Student: The target is dTTP/UTP pyrophosphatase from Legionellaceae: MKSNAQLKIILASASPRRLQILQHHGLTAVVMPADIEEIRQEDEEAKEYVTRLAREKAQTILSQGAIEDVDLILAADTTVAYQEHILEKPRDHEDASRMLHLLSGNSHEVYTGYALIFLPEQQWCVNYVTTHITFHSLTEQQIKNYIDSGDPFDKAGGYGIQQVRDSFVKEIKGSYYNVMGLPIEEILKKISLREFNSFES

The starting minibinder is: MSLEEELEILIEGFVNQMELSLQFIRRLLRRIEESGDPEEKERLIRQIERVLEFMERYKRMFMEDAREILRRMRRQ

A model of the two together, with the target as the first chain:
């Protein structure tokens, strides 16, 4: 079994947080961000959306053919859903306020789709992971102070879990890393199963 | 682990990742030099641009994390 440090991974994501999660778990990766349109299709559920985007990111990198001596292509996409509504990145301060007021005192879901391509065989593993989050009831001042920090604007649902975990979050059911953008526990499990099933003598 | 060790680990990770990204850009440059296809060259240039954008985002994350460690050191 190859050690985590020996796996040669391409991360098909521009997210520094996803790379940080890999590094904390002993993995290194060459970052090769995929250029795809992140447009939800009609009637697409949140889990279908992130799964499709992860698949498309991985496929785009595979198709470019710039992947010599690579063991794994990894892609992911994350979104926040509240009552079947996808909450993307806030467009402005008012949109961030709207999202945080919706989530205040309520439960919501974070979905991360992931795609793994094991090379050279080009074997795919594509799935999604769900984490359930409940926020405390948030005061107007808490929401205002957080938005003024600027943190919401590059994050689905208008929040970053690392910044709000100790103040906004009442309960997390599921993977914390999934909320950060990469379900590393599930991904490591898939890597282990692939190596267990390899045909070595 | 001490705060000094945390900062050293953060620095080492940053240096290593920047080197990986620059080496990847150099590989893309070699492919551009070897290509006779204008559409392939344009795709490769755009890929380099995306790697540069990633490097800027990663630098911002590193600076924020480093500053937080320094703030904790001042409180000792």

Tutor: Every structure here, and every gain, loss or tie, is a computational estimate rather than a measurement.

Student: What does F54W+M61F do to the binder?

Tutor: Both sit in its second helix. F54 rests against the target's A14, P16, L19 and V31, and M61 against its P16, R17 and Q20. The mutant ranks far lower than the parent. F61 keeps methionine's partners, while W54 hydrogen bonds to the A14 backbone and trades P16 for P33. The binder's R57 also leaves P16. The larger indole may fit this hydrophobic patch poorly, though neither substitution is isolated.

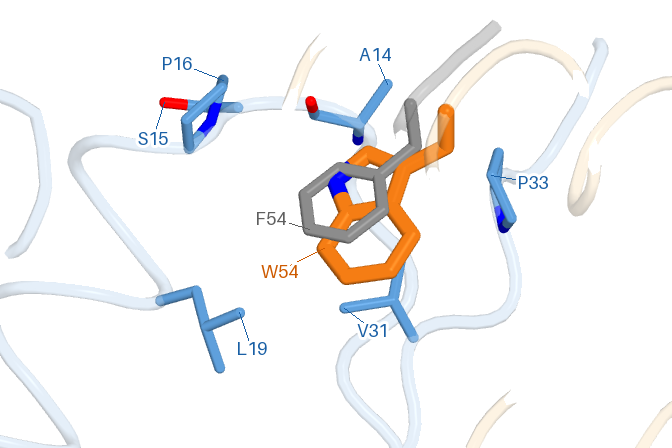
F54W beside target A14, P16, L19, V31 and P33, with the old side chain gray, the new one orange and target residues blue. Here and below, any dashes link polar atoms that lie close in one sampled model; the text follows the consensus of the predictions, so the two can differ.

Student: How about Q17E+F24M+R50S?

Tutor: In the first helix, Q17 touches target L19, and F24 lies on target V30 and M32. In the second, R50 contacts target P33 and D35 and hydrogen bonds to the P33 backbone. This combination scores far below the parent. E17 still touches L19, but M24 only grazes its partners and S50 retains just the packing on P33. The binder's F54 and Y58 both lose L19, so looser hydrophobic packing probably contributes.

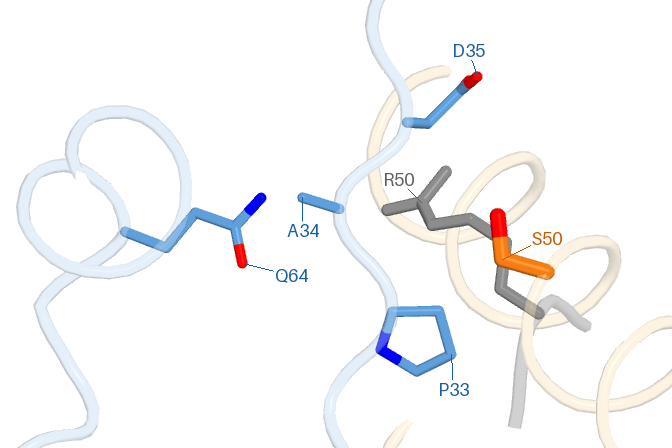
R50S with target P33 and D35.

Student: And Q47N+R50Y+F54Y?

Tutor: The binder's Q47 and R50 both hydrogen bond to the backbone of target P33, and F54 covers the patch around target L19. The substitutions are predicted to be very harmful. The mutant has no reliable placement on the target, so there are no new contacts to interpret. Disturbing both backbone bonds and the hydrophobic patch at once may be too much.

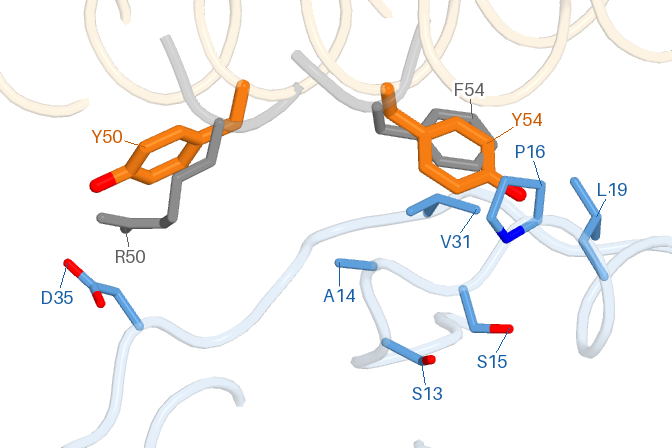
F54Y and R50Y with target A14, P16, L19, V31 and D35.

Student: What happens with R31F+M61L?

Tutor: R31, in the first helix, leans on target A66, and M61 spans target P16, R17 and Q20. The pair ranks lower than the parent. Both replacements keep those partners, and the binder's Q47 even gains a hydrogen bond to target Q64, so the contacts leave the drop unexplained.

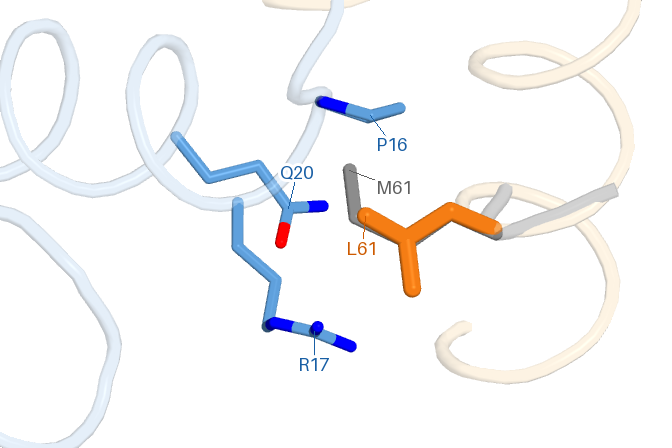
M61L with target P16, R17 and Q20.

Student: What about R27H+Q47D+R50Q?

Tutor: R27 only brushes target V30, while Q47 and R50 hold the backbone of target P33. This mutant scores far below the parent, and its position on the target is uncertain. Aspartate cannot donate the hydrogen bond that glutamine did, and removing an arginine while adding an acid near target D35 could be unfavorable.

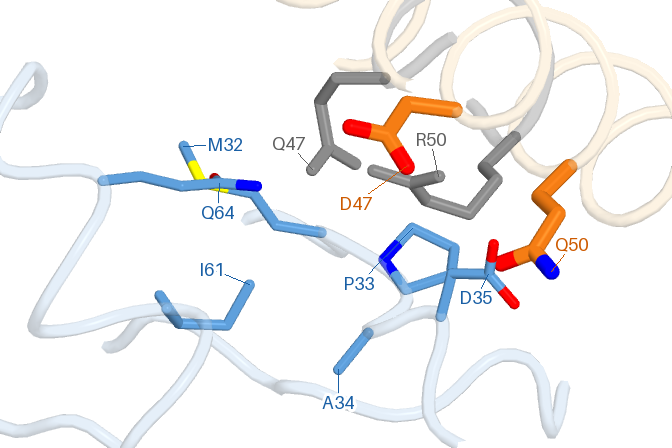
R50Q and Q47D with target M32, P33, D35 and Q64.

Student: How does M18V+R43M fare?

Tutor: Neither M18 in the first helix nor R43 in the second has a lasting contact with the target. The mutant ranks higher and becomes the parent. V18 still makes no steady contact, but M43 packs against target Q64. The binder's Q47 gains a hydrogen bond to Q64, and its Q17 gains one to the backbone of target A29. An uncharged chain may settle more easily against Q64, although V18 could help indirectly.

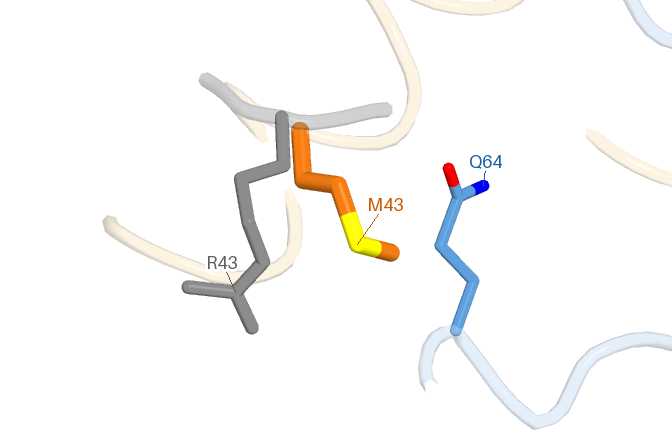
R43M with target Q64.

Student: What does L20K+Y58F do?

Tutor: The binder's L20 skims target A29. Y58 packs against target P16 and L19 and hydrogen bonds to Q23. The pair is predicted to be harmless, with no clear gain, so the parent stays. F58 keeps the packing without the hydrogen bond, K20 reaches target T28, and the backbone of the binder's G13 bonds to Q23. The hydroxyl seems dispensable here, though the new contacts may be compensating.

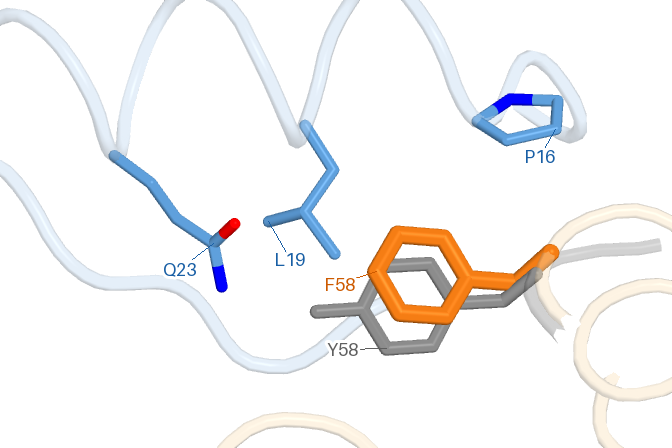
Y58F with target P16, L19 and Q23.

Student: And M43R+Q47W+D65E?

Tutor: M43 lies on target Q64. Q47 touches target M32 and hydrogen bonds to Q64 and the P33 backbone. The binder's D65 forms a salt bridge with target R17 and a hydrogen bond with Q20. The mutant ranks far lower. R43 leaves Q64, and E65 keeps only the Q20 bond. W47 bonds to the P33 backbone and spreads over target P33, D35, I61 and Q64. Meanwhile the binder's Q17 and R50 lose their bonds to the target backbone, and its F24 loses V30. The bulky ring may gain its contacts by displacing others.

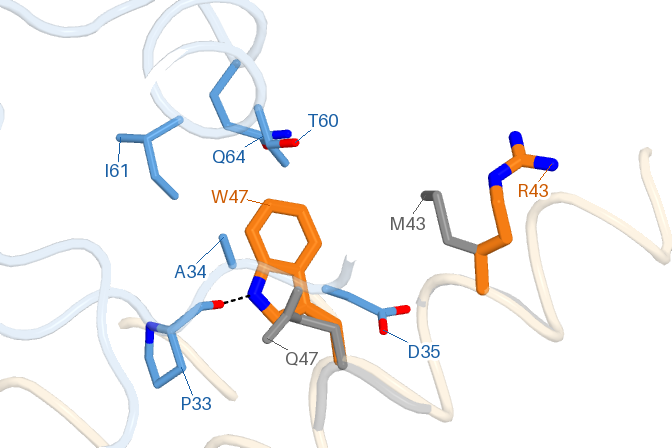
Q47W and M43R with target P33, D35, I61 and Q64, the old binder laid onto the new pose.

Student: How about V51Q+F54Y?

Tutor: V51 lightly touches target V31 and P33, near where F54 meets target A14, P16, L19 and V31. These substitutions are predicted to be harmful. Y54 keeps all those partners and Q51 hydrogen bonds to the V31 backbone, but the binder loses its contacts from Q17 to A29, M43 to Q64 and Q47 to M32. Burying extra polar groups in a hydrophobic region may cost more than the new bond repays.

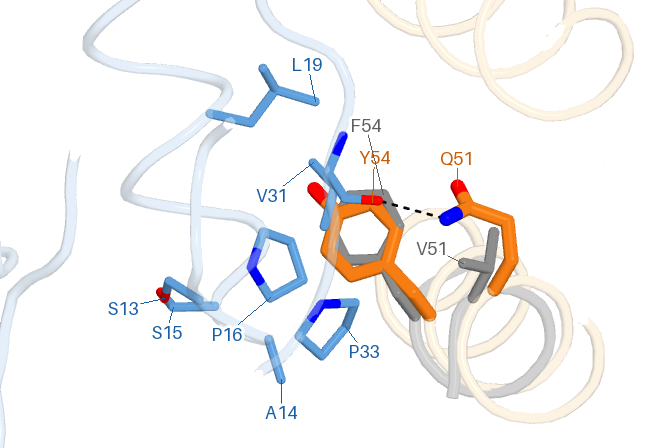
F54Y and V51Q with target A14, P16, L19, V31 and P33.

Student: What comes of Q17L+Y58W?

Tutor: Both binder residues touch target L19 and hydrogen bond to Q23. Q17 also bonds to the target's A29 backbone, and Y58 packs on its P16. The mutant scores far below the parent, with no dependable binding arrangement. Leucine cannot make glutamine's hydrogen bonds, and tryptophan may crowd the site. Either could be responsible.

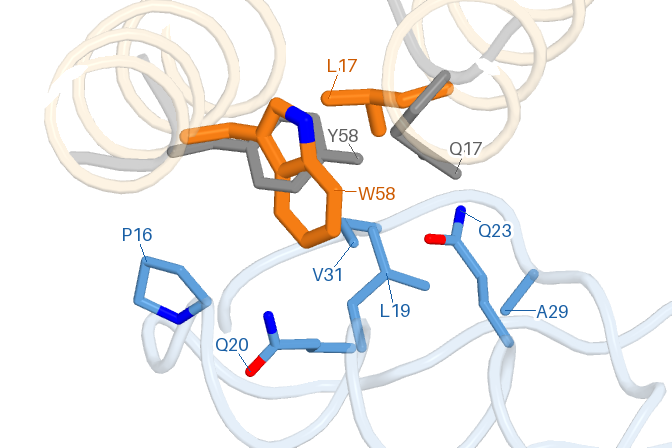
Y58W and Q17L with target P16, L19, Q23 and A29.

Student: What about F24L+M43V+D65Y?

Tutor: F24 covers target V30 and M32, M43 meets target Q64, and D65 pairs with target R17 and Q20. This one ranks about level with the parent and is not carried forward. L24 and V43 keep the same partners, suggesting that smaller branched hydrophobes can serve. Y65 gives up the salt bridge but packs against Q20 and hydrogen bonds to both Q20 and target Q162, perhaps an even exchange.

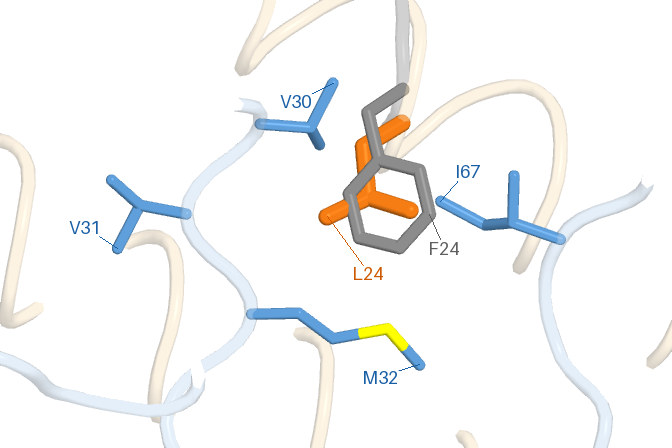
F24L with target V30 and M32.

Student: And R57E+M61F?

Tutor: R57 touches target P16, and M61 touches target P16, R17 and Q20. The pair is predicted to be very harmful. Both new residues keep those partners, but the binder's Y58 loses P16 and its D65 loses the salt bridge to R17. The charge reversal at 57 is a plausible cause, though the contacts do not separate it from the ring at 61.

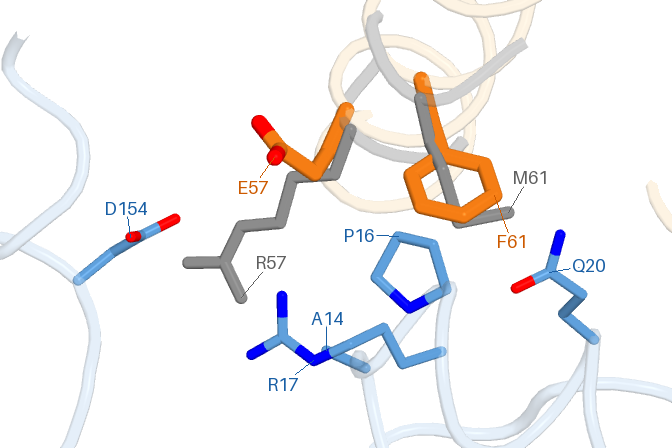
M61F and R57E with target P16, R17, Q20 and D154.

Student: What does G13F+R50N+M61F give?

Tutor: G13, in the first helix, hardly reaches target Q23. R50 packs against target P33 and D35, with a hydrogen bond to the P33 backbone and a salt bridge to D35. M61 again lies across target P16, R17 and Q20. The mutant scores above the parent and replaces it.

F13 now lies against target Q23 and H24, adding surface where glycine had no side chain. N50 keeps the P33 packing and hydrogen bonds to D35. F61 retains methionine's partners, while the binder's D65 loses its salt bridge. The new packing at 13 is an appealing explanation, but is not isolated. Evidently F61 can be accommodated, which points more toward W54 and E57 in the earlier losses.

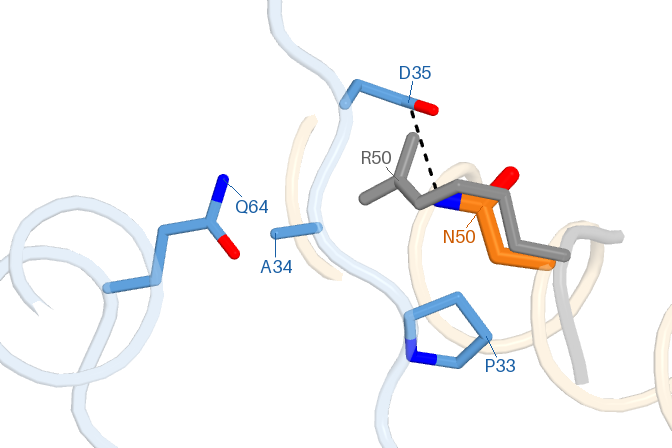
R50N with target P33 and D35.

Student: How does F24Y+M43Q+F61R fare?

Tutor: F24 sits on target V30 and M32, M43 on target Q64, and F61 on target P16, R17 and Q20. The mutant ranks far lower. Y24 keeps its partners, but Q43 has no stable contact. R61 hydrogen bonds to target Q20 and Q162, yet leaves P16 and puts a positive charge near target R17. Repulsion and lost packing probably outweigh those bonds.

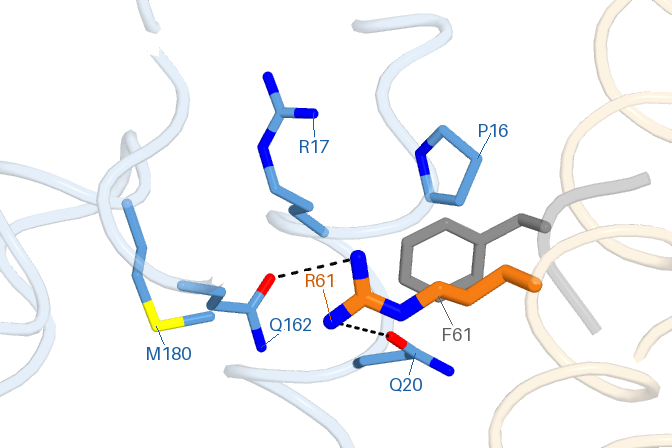
F61R with target P16, R17, Q20 and Q162.

Student: What about S21Q+V51I?

Tutor: S21, in the first helix, makes no consistent contact, and V51 just grazes target V31. The pair is predicted to be helpful and is kept. Q21 packs against V31 and hydrogen bonds to its backbone, and the binder's L20 now rests on target V30. I51 touches V31 and P33 only lightly. Glutamine's longer reach is the likelier explanation, though isoleucine may improve packing within the binder.

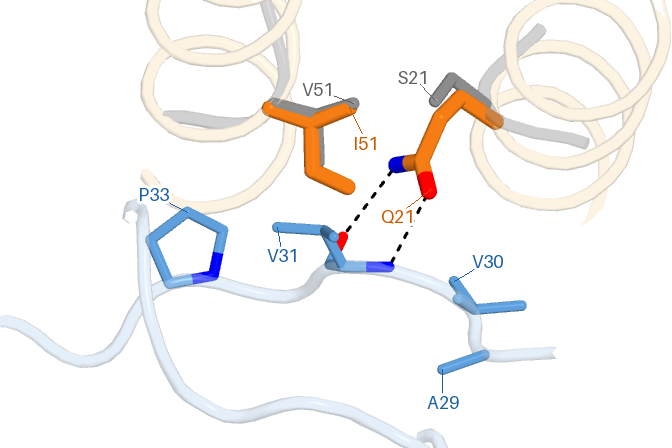
S21Q and V51I with target V30, V31 and P33.

Student: Which design is best overall?

Tutor: The one carrying G13F+M18V+S21Q+R43M+R50N+V51I+M61F. It ranks far higher than the start, and its interface is predicted with confidence.

Its sequence is: MSLEEELEILIEFFVNQVELQLQFIRRLLRRIEESGDPEEKEMLIRQIENILEFMERYKRFFMEDAREILRRMRRQ

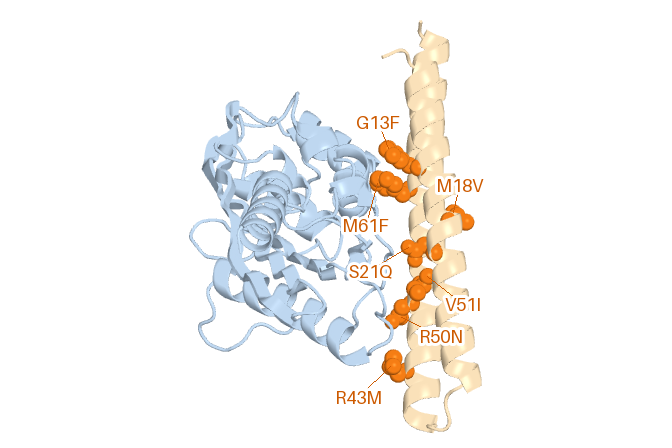
The final complex, with the target pale blue, the binder pale orange and side chains that differ from the start as orange spheres.

Student: So what does this target want from a binder?

Tutor: The predictions favor hydrophobic cover from both helices. Binder F54 sits on target A14, P16, L19 and V31, with Y58 on L19 and F61 across P16, R17 and Q20. Binder F13 covers target Q23 and H24, L20 meets V30, and F24 spans V30 and M32. Phenylalanine at 58 and leucine at 24 appear tolerable, as does valine in place of M43 against target Q64.

They also favor well-placed amides: binder Q17 bonding to target Q23 and the A29 backbone, Q21 to the V31 backbone, and N50 to D35, with Q47 retained against M32. At the edges, binder R27 and R31 engage target E68, R57 touches P16, and position 65 hydrogen bonds to Q20.

They disfavor larger or more polar rings at 54, replacing Q17 or Q47, a polar residue at 51, an acid at 57, and a positive charge at 61 beside target R17. Every mutant combines substitutions, so these preferences are inferences about individual positions.